The target is a response regulatory domain-containing protein from Gammaproteobacteria.

Target sequence: MRVLFIDDEARILRALKALFRDLEVYITTEPAQAPALAVQHNVDVVVCDQRMPDKLGVDVLREIREKHPRAMRVLLTGYSDLKAVLGSVNEGEVYRFVNKPWVNSDLRALVLEAGEISREAPAVATDQLSPNEQNVARAQVGVLVIEDDTTVQQRLREILQPHYQVRFANTAERAMQVLEQHETGVVISETATNHGADLTLMLKALKQYHPHIATVVITERANAQTVIELINEGQVYRMLIKPVRMGSCRLSIDSALGRYWKLKQSPKAVRRYGVTPSAQTLQAQSRLPNSLLNRIRSLPARLFGVGGVRI

Starting minibinder: RDRDRDDRDRDRDRDDRDRDREIFRRQDRFNKIMQREYEAYKKKGGGTSDEENEKVAEEFDKRWHLFIAALAD

Co-folded model of the target and the binder:
Amino acid sequence: MRVLFIDDEARILRALKALFRDLEVYITTEPAQAPALAVQHNVDVVVCDQRMPDKLGVDVLREIREKHPRAMRVLLTGYSDLKAVLGSVNEGEVYRFVNKPWVNSDLRALVLEAGEISREAPAVATDQLSPNEQNVARAQVGVLVIEDDTTVQQRLREILQPHYQVRFANTAERAMQVLEQHETGVVISETATNHGADLTLMLKALKQYHPHIATVVITERANAQTVIELINEGQVYRMLIKPVRMGSCRLSIDSALGRYWKLKQSPKAVRRYGVTPSAQTLQAQSRLPNSLLNRIRSLPARLFGVGGVRI
Amino acid sequence: RDRDRDDRDRDRDRDDRDRDREIFRRQDRFNKIMQREYEAYKKKGGGTSDEENEKVAEEFDKRWHLFIAALAD
């Protein structure tokens, strides 16, 4: 297993090299060299620090995604980096975020898991569909909006309804009815309803059992911890900051439909977009009504076009 | 002889691994303390503004950086 660590602090790289002594480790303090090193050594995993003097880690990981898409990409973030990370969700397709400081055993487990996935699951190089495929995807695949704020719902209706098979749910129960009845490849949601229902547990469970679904989260303000949990445990595809702009929203939904469509055609790639819930998430999910979690688990595979394929 | 040099190389490698284990134990202890302190700050609801929360996050990052630098030396 080959791992590339990128950090401008040589002492951190020395510690990481020692922590992963049993692996084939490459290091660099020069972020500009990292994409070439990833390609040259055909690395399985890249772990990149976010804050470096000349280049942000998310920009390095975006370049690696373009040049060496097989590598699983991990971003190391300090507590003060979290706002910048939120803006980068749409750019780098980061597999996981790890806060500094980390626990060594957790970082090892993450890197080893990522390396297995990198070797076993093919990468989807682009979410862009041909114009004909895009038209078919828009016509066939539903977009579910989970939103109880009538102003936000009306705005999204104006943006989306002319172009997509969009359906609206103001409760988790209505969302489940839509998911049970219609092929849905994109879910647009906030982190909670105005009535305080926590949608993050539902989004995490959807991704845990149906990783081909692309989730798009809309938020007024970044709660950085909630967003990191959604990325690490829900693989959120896009983040949209309110107020939602028509052009960026439509581009994001087209791209999300492309991701769903590509995973539908490449079931072996689905593992790269899967999640493992934390112990805290599993405990929180046990407080959901058993019928809700069972319904998520039991969503008909035929409605997603990936029946029988397991990760 | 040649075996004596091989034994010295093996002893040096073992000594390096023992030092690394001790460094890792100190890192993990400090890292857990930092994580607990930051979580306690968040559990209290953080500061009164986004600016205060950002300054606190920067101070936590600086403390960690100074510790890692000192430990590596």

All the structures and binding effects we discuss are computed predictions, not measurements, and they may be mistaken.

## Round 1: Asp28 and Asp50

We begin with glycine in place of the binder's Asp28, which hydrogen-bonds to target Asn104, and phenylalanine in place of Asp50, which grazes target Lys83. The variant underperforms in silico, so the start remains our working design. Gly28 hardly reaches Asn104, and Phe50 finds no lasting partner. Glycine may loosen the first helix, but either mutation could be responsible.

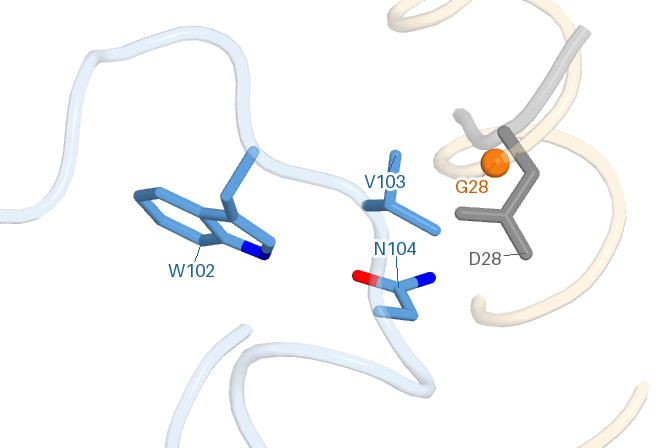
Glycine in place of Asp28 near Trp102, Val103 and Asn104, with the old side chain gray, the new orange and the target blue. In every panel, a dashed line is a polar contact in that particular model; the text follows the consensus of the predictions, so the two can differ.

## Round 2: Gln27 and Tyr38

Next comes valine in place of Gln27, which brushes target Asn104, with isoleucine in place of Tyr38, which rests on target Tyr79. The pair is predicted to be neutral and is set aside. Val27 meets the target's Ala15 and Trp102, and Ile38 its Tyr79 and Pro101. Polar contacts from binder Asp20 and Asp28 disappear, perhaps offsetting this packing.

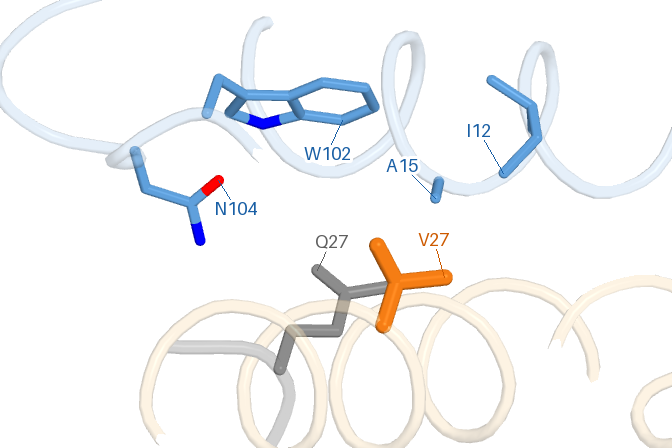
Valine in place of Gln27, with target Ile12, Ala15, Trp102 and Asn104.

## Round 3: Phe24 and Lys32

Now we put leucine in place of Phe24, which lies against target Ala18 and Leu19, and arginine in place of Lys32, which has no consistent partner. This is predicted to boost binding and becomes the working design. Leu24 keeps that packing while its backbone hydrogen-bonds to target Asn104, and Arg32 reaches target Val103. Leucine may fit this nonpolar patch more comfortably, though the credit cannot be divided.

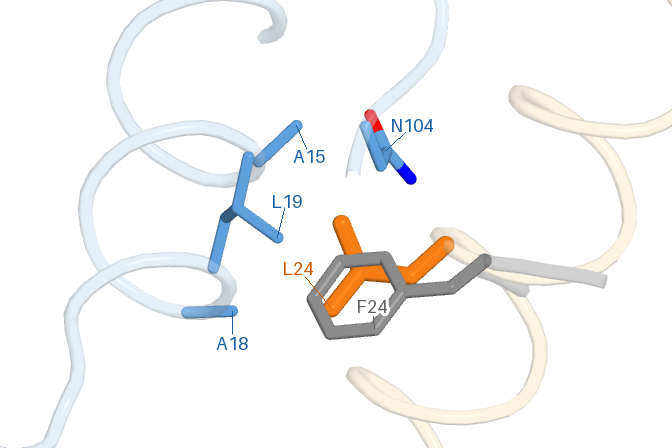
Leucine in place of Phe24, with target Ala15, Ala18, Leu19 and Asn104.

## Round 4: Asn31 and Asp50

Asn31, in the first helix, touches target Pro101 and hydrogen-bonds to the backbone of Trp102, while Asp50 holds nothing steadily. We try methionine in place of Asn31 and tryptophan in place of Asp50. We drop the result, which is expected to be a much weaker binder. No reliable bound structure emerges. Methionine cannot reproduce the amide's hydrogen bond, a plausible cost, but the bulky tryptophan may also interfere.

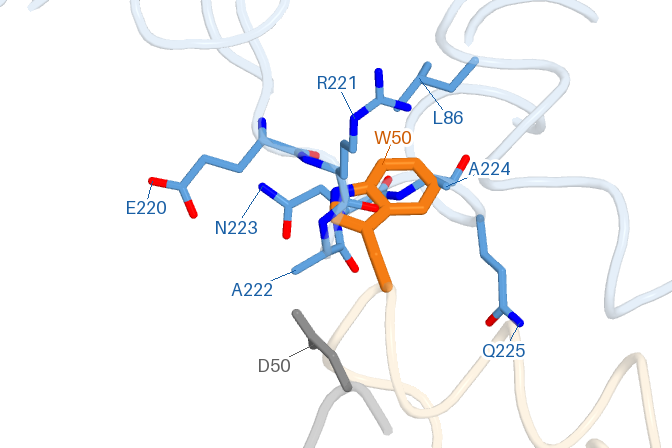
Tryptophan in place of Asp50, overlaid on the earlier pose, with target Leu86 and Glu220 through Gln225.

## Round 5: Glu54 and Glu58

In the second helix, we put tyrosine in place of Glu54, which forms a salt bridge with target Lys83, and asparagine in place of Glu58, which skims target Ser80. Predicted binding is essentially unchanged, and we keep neither. Tyr54 leans on Ser80, and Asn58 stays marginal. The salt bridge appears replaceable.

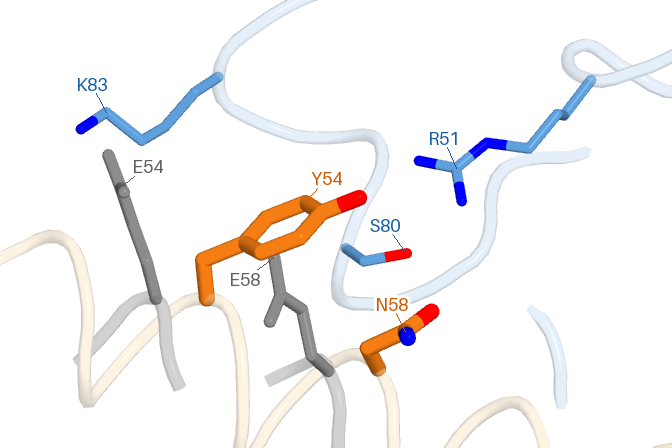
Tyrosine in place of Glu54 and asparagine in place of Glu58, with target Arg51, Ser80 and Lys83.

## Round 6: Asp20 and Ala72

Here we have valine in place of Asp20, which touches target Ala18 and pairs with Arg21, and glutamate in place of Ala72, which sits against target Arg11. The effect is predicted to be neutral, so the working design stands. Val20 makes only glancing contact, while Glu72 pairs with target Arg14. One salt bridge may simply compensate for another.

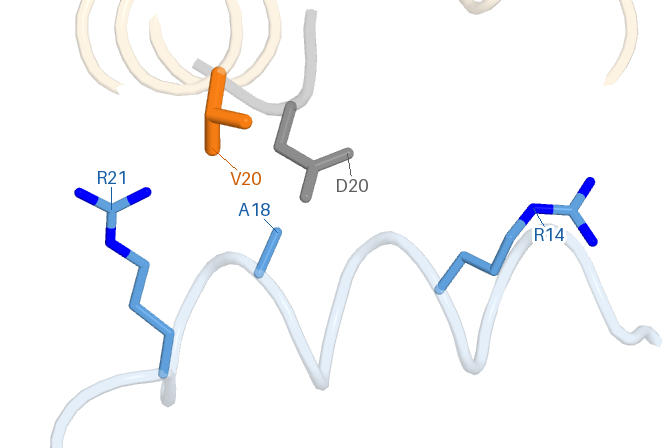
Valine in place of Asp20, with target Arg14, Ala18 and Arg21.

## Round 7: Leu24 and Ala57

Consider alanine in place of Leu24, which covers target Ala18 and Leu19, with methionine in place of Ala57, which nestles against target Tyr79 and Ser80. This combination is predicted to be strongly deleterious and is discarded. The modelled complex is too uncertain to read. Alanine could leave a gap, methionine could crowd the target's loop, or both.

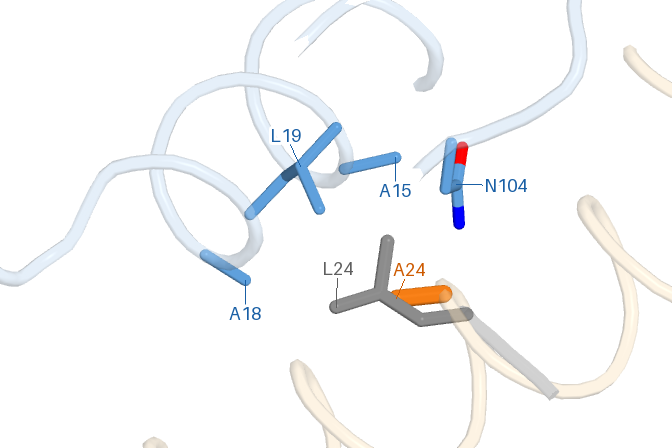
Alanine in place of Leu24, with target Ala15, Ala18, Leu19 and Asn104.

## Round 8: Asp28 and Glu58

We try alanine in place of Asp28, which bonds to the backbone of target Asn104, and aspartate in place of Glu58, at the fringe of target Ser80. The variant performs about equally in silico and is not adopted. Ala28 scarcely touches Asn104, Asp58 remains peripheral, and binder Leu24 and Arg32 lose their links to Asn104 and Val103 respectively. Those contacts seem dispensable, suggesting that round 1 suffered from glycine itself or from Phe50.

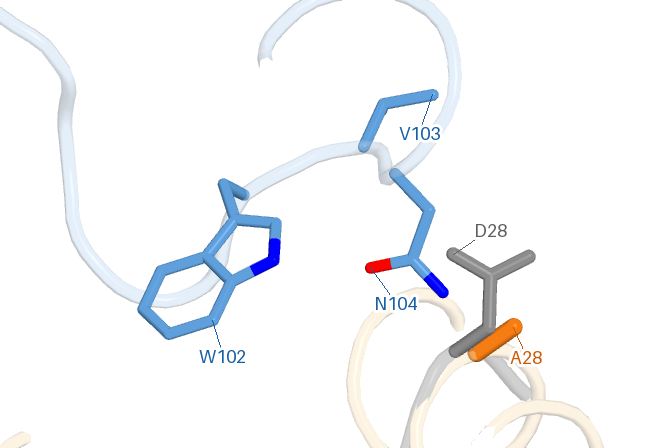
Alanine in place of Asp28, with target Trp102, Val103 and Asn104.

## Round 9: Lys42 and Phe60

This round puts arginine in place of Lys42, which has no stable target contact, and isoleucine in place of Phe60, which packs against target Tyr79. Together they are predicted to diminish binding, and we leave them behind. Arg42 just grazes the target's Gln225 and Thr226. Ile60 still meets Tyr79, so the contacts offer little explanation, though a flat ring may suit tyrosine better.

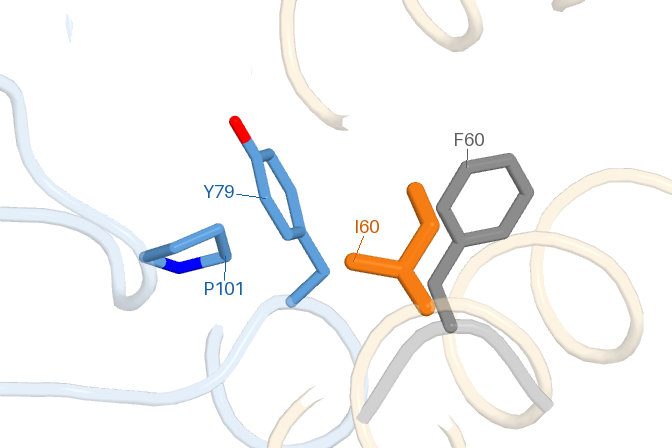
Isoleucine in place of Phe60, with target Tyr79 and Pro101.

## Round 10: Arg19 and Leu24

Now take histidine in place of Arg19, which brushes target Arg14, and glycine in place of Leu24, the partner of target Ala18, Leu19 and Asn104. We expect a weaker binder from the calculation, so the working design stays. His19 has no regular partner, and Gly24 retains only a faint touch on Asn104. Lost nonpolar packing is the likely cost, consistent with round 7.

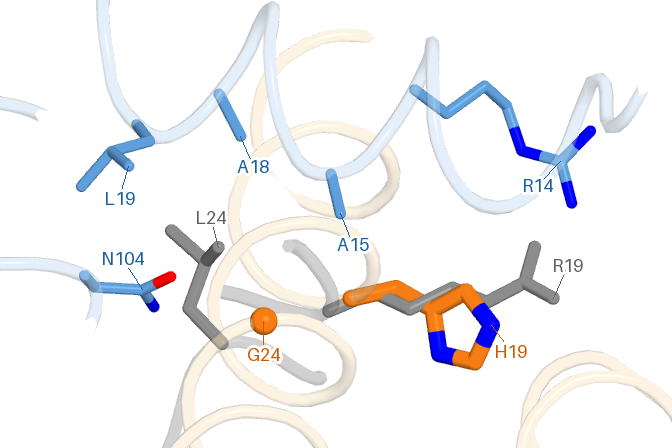
Glycine in place of Leu24 and histidine in place of Arg19, with target Arg14, Ala15, Ala18, Leu19 and Asn104.

## Round 11: Arg32 and Phe60

We put tyrosine in place of Arg32, which rests on target Val103, and leucine in place of Phe60, beside target Tyr79. This variant underperforms badly in silico and is rejected. Tyr32 lets go of Val103, while Leu60 still touches Tyr79. Since round 8 tolerated losing the Val103 contact, suspicion falls on removing the Phe60 ring, although neither mutation is tested alone.

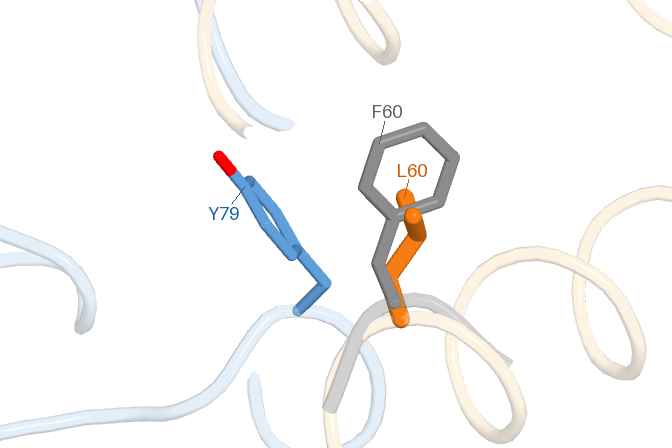
Leucine in place of Phe60, with target Tyr79.

## Round 12: Arg17 and Ala72

Arg17 lies against target Arg21, positive charge beside positive charge, and Ala72 touches target Arg11. We try glutamate in place of Arg17 and tryptophan in place of Ala72. The pair is predicted to be highly beneficial, giving us a new working design. Glu17 still contacts Arg21, without the like charge. Trp72 spreads across the target's Arg11, Arg14, Ala15 and Ala18, and its backbone hydrogen-bonds to Arg14. Relieved repulsion and broader packing could both contribute.

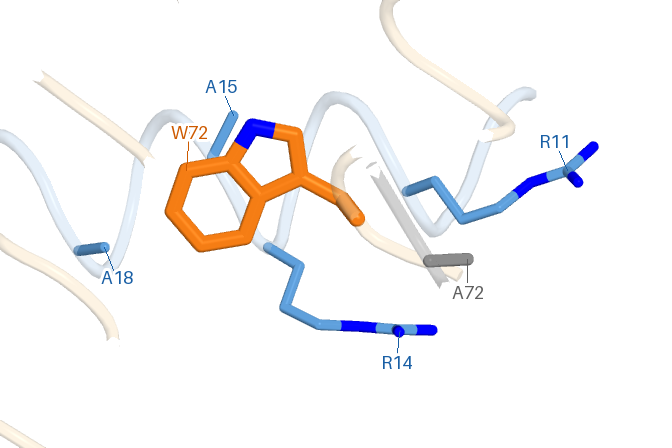
Tryptophan in place of Ala72, with the old binder overlaid on the new pose beside target Arg11, Arg14, Ala15 and Ala18.

## Round 13: Asn31 and Gln35

Next are phenylalanine in place of Asn31 and isoleucine in place of Gln35, amides that hydrogen-bond to the backbone of target Trp102 and Pro101, respectively. Predicted binding diminishes sharply, and neither is kept. No trustworthy docked arrangement is found. Nonpolar side chains probably leave this loop's backbone without partners, echoing round 4.

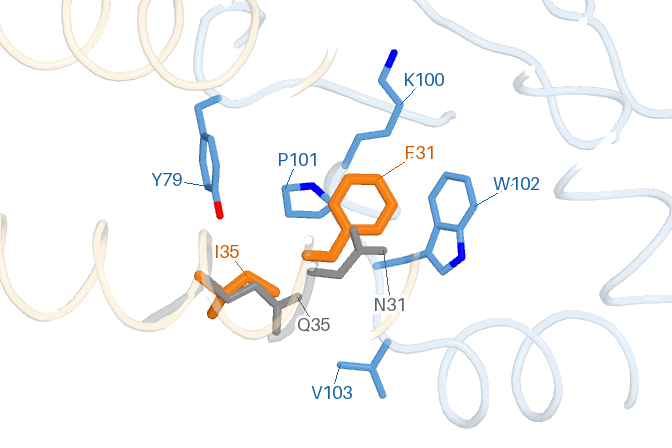
Phenylalanine in place of Asn31 and isoleucine in place of Gln35, overlaid on the earlier pose, with target Tyr79 and Lys100 through Val103.

## Round 14: Arg3 and Asp73

At the binder's ends, we put glycine in place of Arg3, which has no settled contact, and alanine in place of Asp73, which skims target Arg11 and Arg14. These are predicted to be neutral and are not carried forward. Gly3 remains unengaged, and the Ala73 backbone hydrogen-bonds to Arg14. Neither original side chain seems to contribute much.

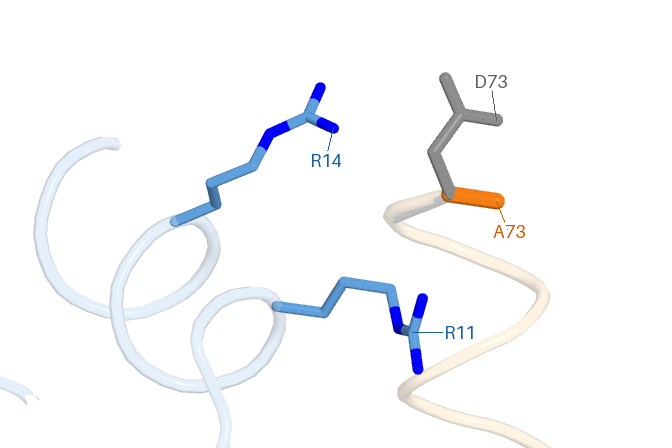
Alanine in place of Asp73, with target Arg11 and Arg14.

## Round 15: Leu24 and Gln35

We try tyrosine in place of Leu24, which packs on target Ala18 and Leu19, and proline in place of Gln35, which bonds to the backbone of target Pro101. The variant is expected to be a far weaker binder, so we retain the working design. Tyr24 only grazes the patch, and Pro35 touches Pro101 without the hydrogen bond. Since phenylalanine packed at position 24, the added hydroxyl may fit poorly, and proline may also distort the helix.

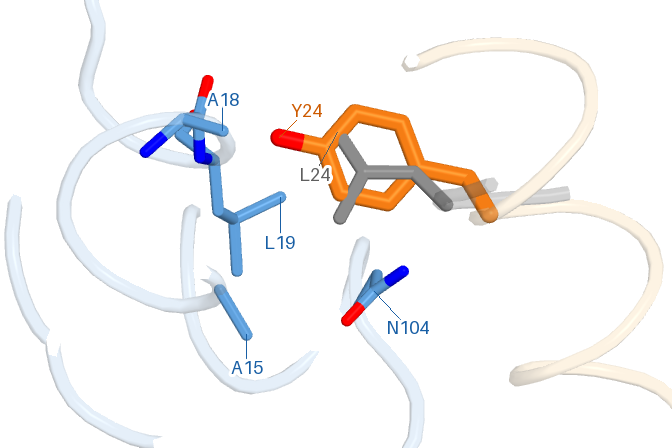
Tyrosine in place of Leu24, with target Ala15, Ala18, Leu19 and Asn104.

## What the target asks of a binder

The best design is that of round 12, carrying Glu17, Leu24, Arg32 and Trp72. It far outperforms the start in silico, with a confidently modelled interface.

Final sequence: RDRDRDDRDRDRDRDDEDRDREILRRQDRFNRIMQREYEAYKKKGGGTSDEENEKVAEEFDKRWHLFIAALWD

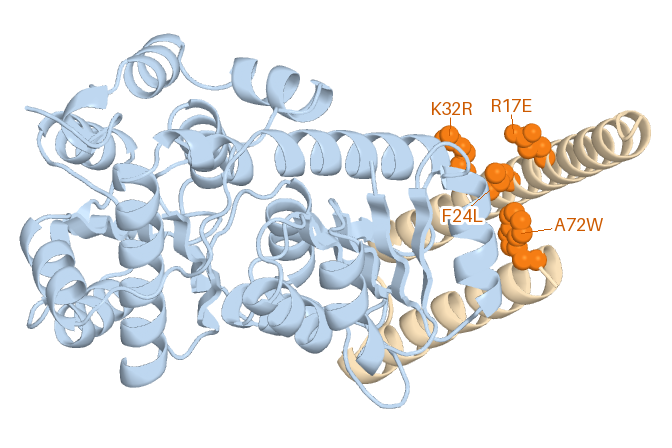
The final complex, with the target pale blue, the binder pale orange and side chains that differ from the start as orange spheres.

Although every mutation came paired, the predictions favor a recognizable pattern. Against the target's helix from Arg11 to Leu19, they favor leucine at binder position 24 and a broad aromatic at 72, with an acidic residue at 17 beside target Arg21. The target's Pro101 and Trp102 backbone appears to want amides at 31 and 35. Its Tyr79 seems best served by phenylalanine at 60 and a small residue at 57.

Binder Asp61 hydrogen-bonds to the target's Tyr79 and Ser80, and Trp64 packs against its Ile12 and Lys100 through Trp102. Both look central, though neither is tested. Positions 54, 58 and 73 appear more forgiving.

The predictions argue against tiny residues or tyrosine at 24, nonpolar replacements at 31 and 35, aliphatic residues at 60 and like charge beside Arg21. More tentatively, they also disfavor glycine at 28 and aromatics at 50.